# Substitutions in a minibinder against a DUF1842 protein

## The starting design

The starting design was a 69-residue minibinder directed at a DUF1842 domain-containing protein from Betaproteobacteria.

Target sequence: MAAHTASASFTDAIYAISASLPATYDAAGYGATAMTYTTIGSVESFMAYGSKRNINKFSPIKGAVEKTKGAPDYGDGDLVVADIPADAGQIILAAAELSPNHYSMKITYSDGEVHYLDVIVAGWQMSSGKEGDTMKRTANLGICKKPVIVAAP

Starting binder sequence: SAYLVLIIDKDGNAILKPPGQPPVRMKLSPEQRLFSPNARRMIAASKGNPQLRIREEDGYYIIEVRPDN

Backbone model:
């Protein structure tokens, strides 16, 4: 078996969450020993994230449509897990939804690359999977700062 | 190691004590009180999980979550 750093799979990534905020929003801050992360078990899917800006349009009476860039939006979407009531990471997700605070996420991909996210959790919803399957939970996340990427060692 | 602590009373009042951050007080909606109806499942499922301590004391549910080592 070989670990291949050129290709990574979402199903192999480790998703972890912390109720702590980094002292600085960079690799050093998120990776500091004071930042304590708890793995979220049974993640089935995770949203797209990254920098995106809305395009604002203005249509003058004459001429072409004018366009400007809006503020950065780093994404909002869903984290879907199989519902495990006593999973430590899922308990933190449920608690984060109740809280106005930001949380920190650490995503470790199979090639060793790490992404750090500043998130808010705006939902913790029950949903069905396919017929006969266990229940699923969906956390609606907002990514509030530019993701920090740390290359594989 | 520092624990994240969540304390929920029978009326849905909750205190969340994240490590390194101020406590947060909140009122759980009836749907969010699924922690309370699920507590017996969570206590049973948490046995043998060193990251969790879940108990009921005097009408309170106390949930303590330890981060990864």
């Amino acid at each position: 078996m070989a670990a291949h750093t050129a290709s990574a799979s979402f199903t192999d990534a480790i998703y972890a969450i912390s109720a702590s905020l980094p002292a600085t929003y960079d690799a050093a801050g998120y990776g500091a020993t004071a930042m304590t992360y708890t793995t979220i078990g049974s993640v089935e899917s995770f949203m797209a994230y990254g920098s995106k800006r809305n395009i604002n349009k203005f249509s003058p009476i004459k001429g072409a449509v004018e366009k400007t860039k809006g503020a950065p939006d780093y994404g909002d979407g869903d984290l879907v897990v199989a519902d495990i009531p006593a999973d430590a990471g899922q308990i933190i997700l449920a608690a984060a939804e109740l809280s106005p605070n930001h949380y920190s996420m650490k995503i470790t991909y199979s090639d060793g690359e790490v992404h750090y996210l500043d998130v808010i959790v705006a939902g913790w919803q029950m949903s069905s999977g396919k017929e006969g399957d266990t229940m699923k939970r969906t956390a609606n996340l907002g990514i509030c700062k530019k993701p920090v990427i740390v290359a594989a060692p | 190691s520092a624990y994240l602590v969540l304390i929920i009373d029978k009326d849905g009042n909750a205190i969340l004590k994240p490590p390194g951050q101020p406590p947060v007080r909140m009122k759980l909606s009836p749907e969010q009180r699924l922690f309370s109806p699920n507590a017996r499942r969570m206590i049973a499922a948490s046995k043998g999980n060193p990251q969790l301590r879940i108990r009921e004391e005097d009408g309170y549910y106390i949930i303590e979550v330890r981060p990864d080592n």

All structures and outcomes here were computed, not measured, and the predicted effects on binding may be mistaken.

The binder laid nonpolar side chains along a helical stretch of the target: Leu52 and Val65 against target Ala88 and Ile91, Leu4 against Ile92, and Met26 and Leu28 against Leu98. Around this patch, binder Pro19, Asn49 and Asp68 hydrogen-bonded to target loops. Each variant was built on, and compared with, the best design so far, called the baseline.

## N49S

N49S came out behind in the prediction. Binder Asn49, in a loop, had hydrogen-bonded to the backbone of target Ala86. Serine is shorter and may not have reached that far, although the variant could not be placed reliably enough to tell.

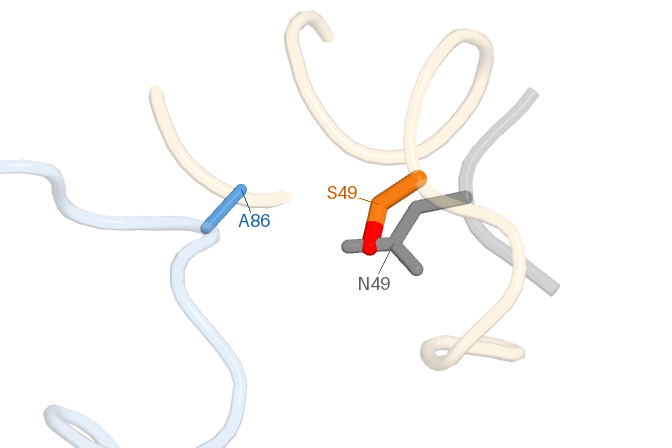
N49S beside target Ala86, with the old side chain gray, the new one orange and target residues blue, as in every close-up. In every panel, a dashed line is a polar contact in that particular model; the description keeps to bonds found in a majority of the models.

## P19Q

P19Q was predicted to weaken binding. In a binder loop, Pro19 had made a backbone hydrogen bond to target Ser20. Glutamine removed proline's constraint on the backbone, but the variant's position on the target was uncertain, leaving the cause open.

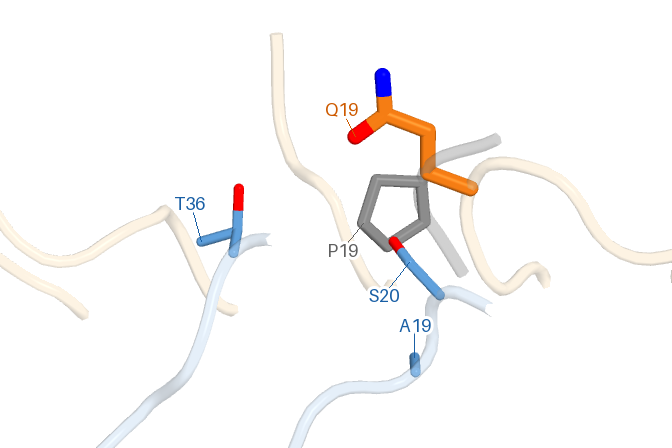
P19Q with target Ala19, Ser20 and Thr36.

## L52E

By the score, L52E was inferior. Leu52, on the binder's fourth strand, had packed against target Ala86, Ala88 and Ile91. No dependable binding geometry emerged with glutamate, plausibly because a charge is costly to bury among nonpolar groups.

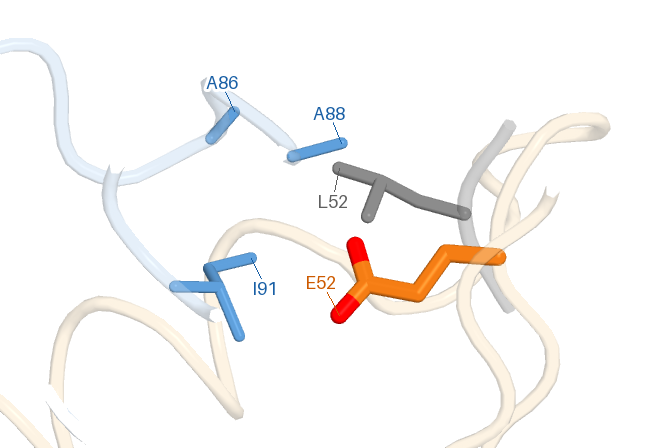
L52E with target Ala86, Ala88 and Ile91.

## L52G

L52G, at the same position, also fell behind in the prediction and left the binder's placement unresolved. Glycine adds no charge, but has no side chain to cover target Ala86, Ala88 and Ile91. Together, the two substitutions suggested a need for nonpolar bulk here.

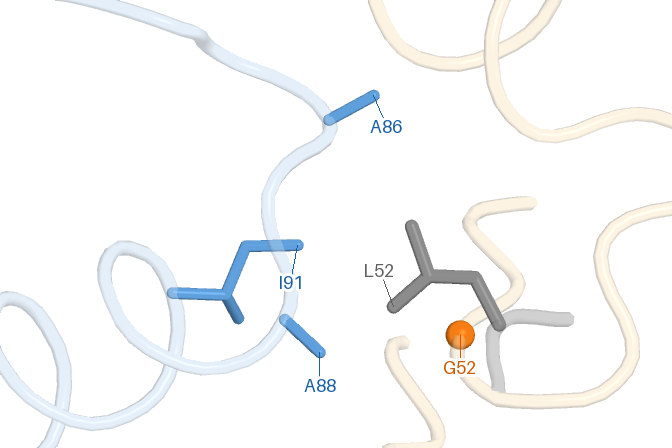
L52G with target Ala86, Ala88 and Ile91.

## Q51M

Weaker binding was predicted for Q51M. The binder's loop residue Gln51 had rested against target Ala88. Methionine might seem a good partner for alanine, yet the variant had no well-defined fit, and the original contact did not explain why.

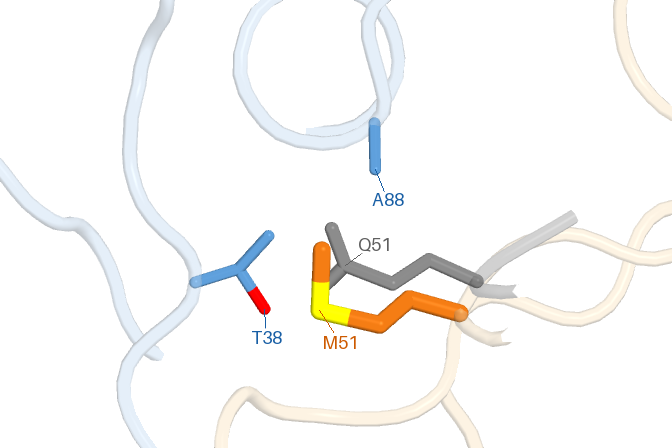
Q51M with target Thr38 and Ala88.

## P18E

P18E came out far ahead in the prediction and became the baseline. Pro18, on the binder's second strand, had only grazed target Ala19 and Asn101. Glutamate hydrogen-bonded to target Ser99, Asn101 and Tyr103, and also packed against the tyrosine. Its carboxylate accepts hydrogen bonds, so it probably suited this cluster of hydroxyl and amide donors.

Elsewhere, binder Tyr3 gained contacts with target Ala19 and Thr36. Binder Gln32 lost its hydrogen bond to target Glu97, Val65 its packing on Ala88, and Asp68 its backbone pairing with Tyr37.

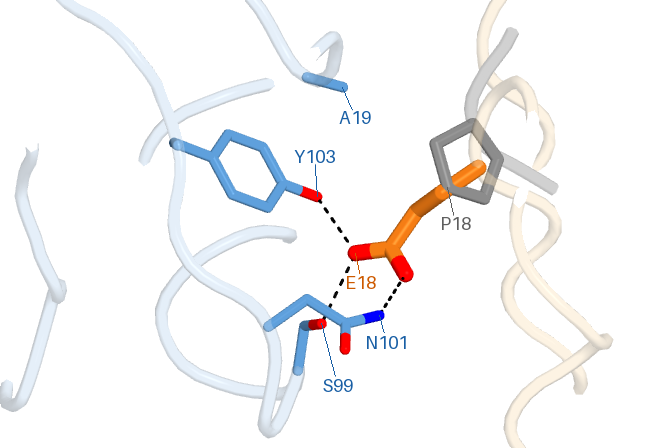
P18E with target Ala19, Ser99, Asn101 and Tyr103.

## V65M

V65M was inferior to the new baseline by the score. On the binder's fifth strand, Val65 had packed against target Ile92, whereas methionine reached Ala88 and Ile91 as well. However, binder Tyr3 lost contact with target Ile92, Gln51 with Ala88, and Leu52 with Ala86. The longer side chain may have gained its contacts at its neighbors' expense.

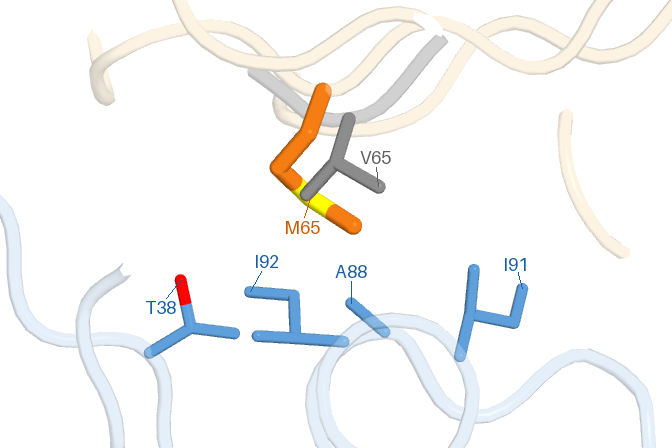
V65M with target Thr38, Ala88, Ile91 and Ile92.

## E18I

E18I was predicted to weaken binding greatly. Isoleucine's side chain cannot make the hydrogen bonds that binder Glu18 had formed with target Ser99, Asn101 and Tyr103. The complex became uncertain, suggesting that hydrophobic bulk was no replacement for them.

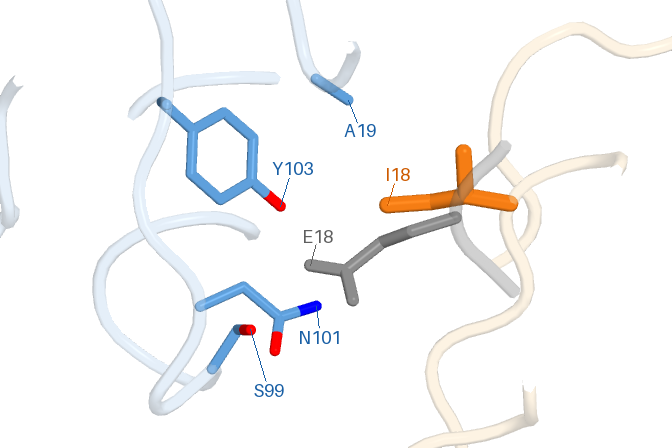
E18I with target Ala19, Ser99, Asn101 and Tyr103.

## E18R

E18R likewise finished far behind in the prediction, without a trustworthy docking arrangement. Arginine is long and polar, but it is positively charged and donates hydrogen bonds. The site around target Ser99, Asn101 and Tyr103 therefore seemed to favor an acceptor over polarity in general.

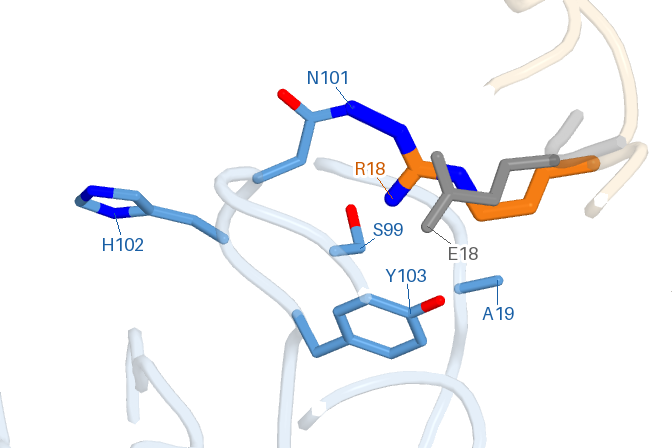
E18R with target Ala19, Ser99, Asn101, His102 and Tyr103.

## P19K

P19K was predicted to strengthen binding and was carried forward alongside P18E. Binder Pro19 had packed against target Ala19 and Ser20, which lysine only brushed. Meanwhile, binder Tyr3 traded its hydrogen bond to the target's Ala19 backbone for bonds to the Ile17 and Thr38 backbones, and packed on Ser18 instead of Thr36.

The benefit may thus have been indirect. Removing proline had not helped in P19Q, but that variant lacked Glu18, so the effects of side chain and background could not be separated.

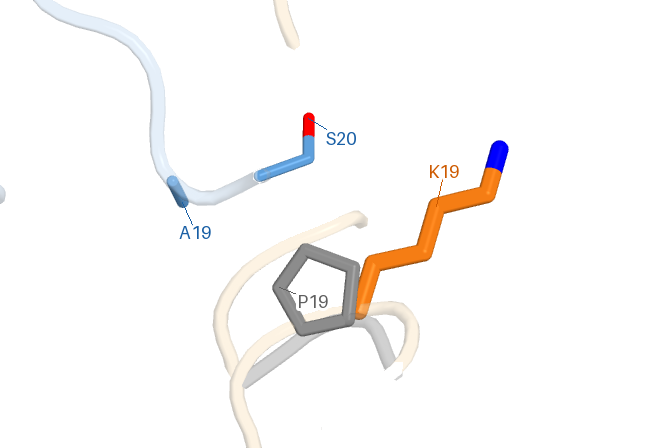
P19K with target Ala19 and Ser20.

## S46G

The score made S46G markedly inferior. Ser46, in the binder's helix, had scarcely met target Ala86, and the same was true of glycine, so local contacts offered no explanation. Glycine tends to destabilize helices, which might account for distant changes: binder Tyr3 lost its bond to the target's Thr38 backbone, and Asp68 its packing on Thr39.

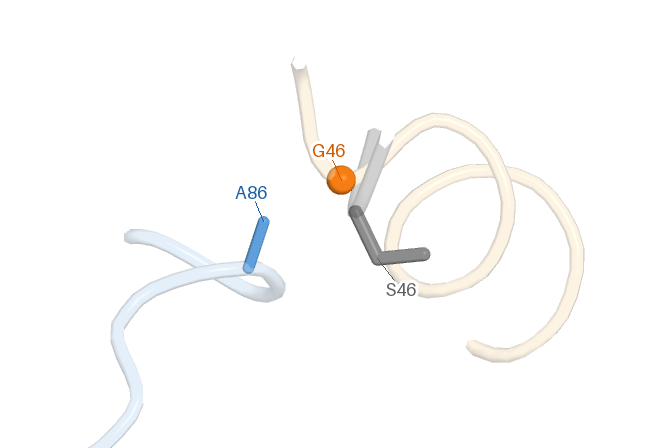
S46G beside target Ala86.

## V24Q

Much weaker binding was predicted for V24Q. Both valine and glutamine, on the binder's third strand, packed against target Pro100, but binder Tyr3 lost its bonds to the target's Ile17 and Thr38 backbones. Valine favors strands and offers a compact nonpolar surface, so it may have supported this edge better than a flexible amide did.

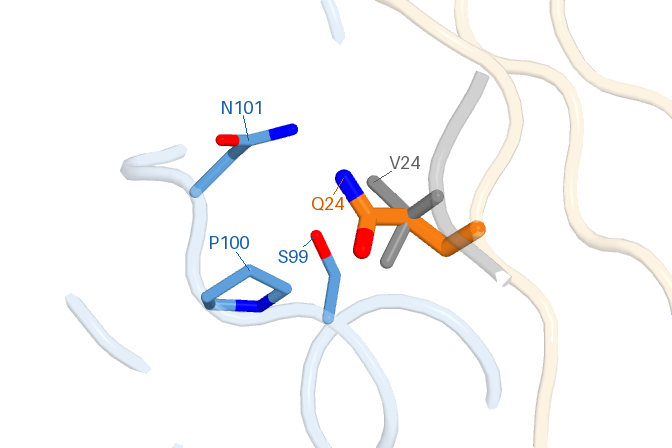
V24Q with target Ser99, Pro100 and Asn101.

## N49Y

N49Y trailed the baseline by a wide margin in the prediction. The hydrogen bond from binder Asn49 to the target's Ala86 backbone disappeared, and tyrosine made only glancing contact with Ala88. The binder shifted, and its Tyr3 lost interactions with target Ile17, Thr38 and Ile92. Since serine had also fared worse, asparagine's reach and amide group probably both mattered.

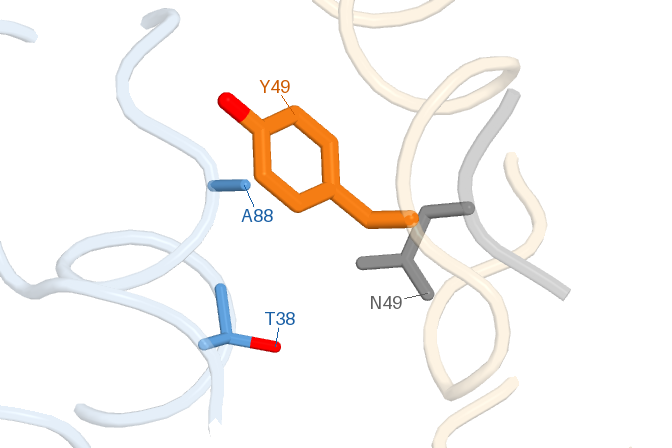
N49Y with target Thr38 and Ala88, the earlier binder superimposed on the variant's pose.

## R66Y

R66Y was predicted to weaken binding substantially. Arg66, on the binder's fifth strand, had made a backbone hydrogen bond to target Thr38, while tyrosine kept no consistent contact. Binder Val65 also lost its packing on target Ala88, and Asp68 its backbone pairing with Tyr37. The ring may have disturbed how this whole segment lay.

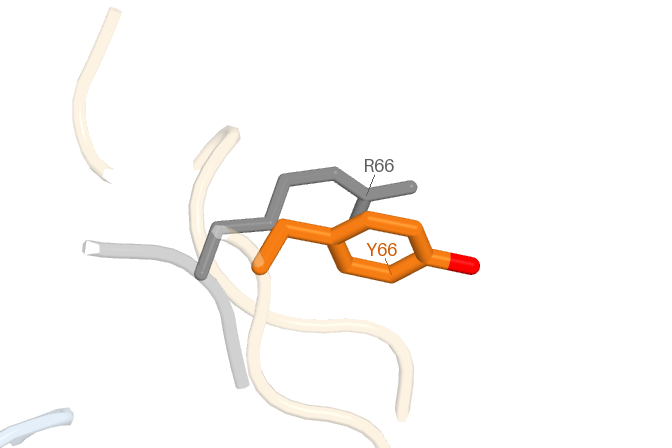
R66Y, with no target residue near enough to be drawn.

## M26W

M26W came out far behind in the prediction. Met26, on the binder's third strand, had packed against target Leu98. Tryptophan is also hydrophobic, but its large, rigid ring may not have fitted where a flexible chain did. The modelled complex was too uncertain to confirm this.

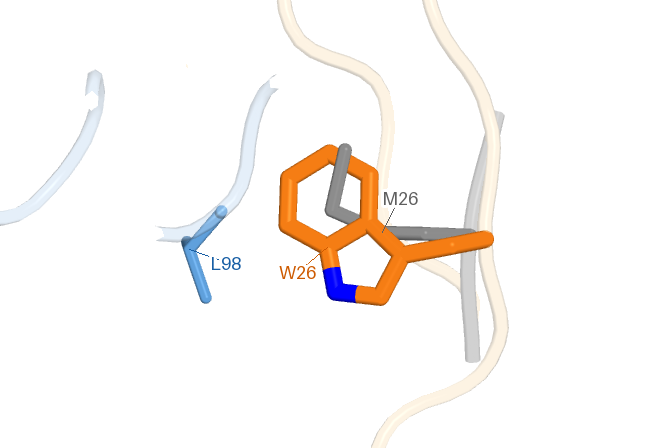
M26W beside target Leu98, the variant superimposed on the earlier design's pose.

## Y3E

Y3E proved superior by the score and joined the baseline. Tyr3, on the binder's first strand, had hydrogen-bonded to target Thr38 and the Ile17 backbone. Glutamate bonded instead to Ser18, Thr36 and the Ala19 backbone, while retaining the packing on Ser18, Ala19 and Ile92. A carboxylate again appeared to suit a group of hydroxyls.

Binder Lys19 also gained hydrogen bonds to target Ser20 and Thr36, although Leu4 lost its packing on Ala19 and Ile92, and Leu16 on Ala95.

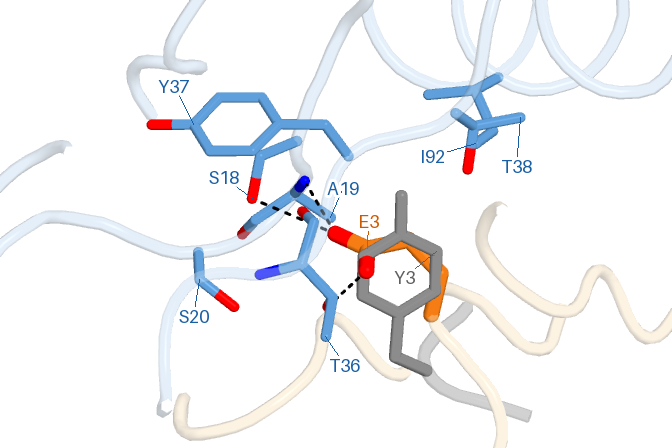
Y3E with target Ser18, Ala19, Ser20, Thr36, Tyr37, Thr38 and Ile92.

## P67R

The prediction put P67R behind the baseline. Binder Pro67, in a loop, had packed on target Thr36. Arginine kept that contact and added hydrogen bonds to Thr36 and the Thr33 backbone. Binder Glu3, however, gained bonds to target Ser20 while losing its bond to Thr36 and its packing on Ser18 and Ile92. Competition for Thr36, or the loss of proline's rigidity, may have outweighed the gains.

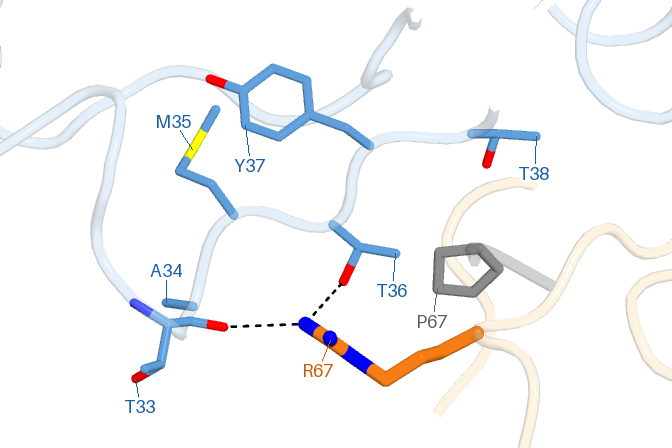
P67R with target Thr33, Ala34, Met35, Thr36, Tyr37 and Thr38.

## The resulting design

The best design was Y3E+P18E+P19K. It came out far ahead of the starting design in the prediction, with a confidently modelled interface.

Final binder sequence: SAELVLIIDKDGNAILKEKGQPPVRMKLSPEQRLFSPNARRMIAASKGNPQLRIREEDGYYIIEVRPDN

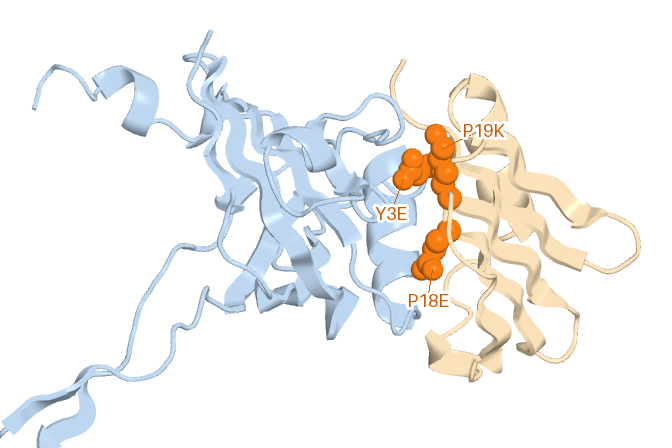
The final complex, with the target pale blue, the binder pale orange and the side chains that differ from the start as orange spheres.

## What this target favors

The predictions favored a nonpolar center bordered by well-placed hydrogen bonds. In the center, binder Leu52 and Val65 covered the region of target Ala88 and Ile91, Met26 met Leu98, and Val24 met Pro100. Moderately sized hydrophobic side chains suited these positions. Charge or glycine at 52, glutamine at 24 and larger residues at 26 or 65 were disfavored.

At the border, the clearest preference was for glutamate at binder position 18, facing target Ser99, Asn101 and Tyr103, where proline, isoleucine and arginine all did much worse. The predictions also favored glutamate at 3, facing target Ser18 and Thr36, lysine at 19 in the presence of Glu18, and asparagine at 49 for the target's Ala86 backbone.

They further supported keeping binder Gln51, keeping glycine out of the helix at 46, and preserving Arg66 and Pro67, which led into Asp68's contacts with target Tyr37 through Thr39. Extra contacts at a single position were no advantage when neighboring residues lost theirs.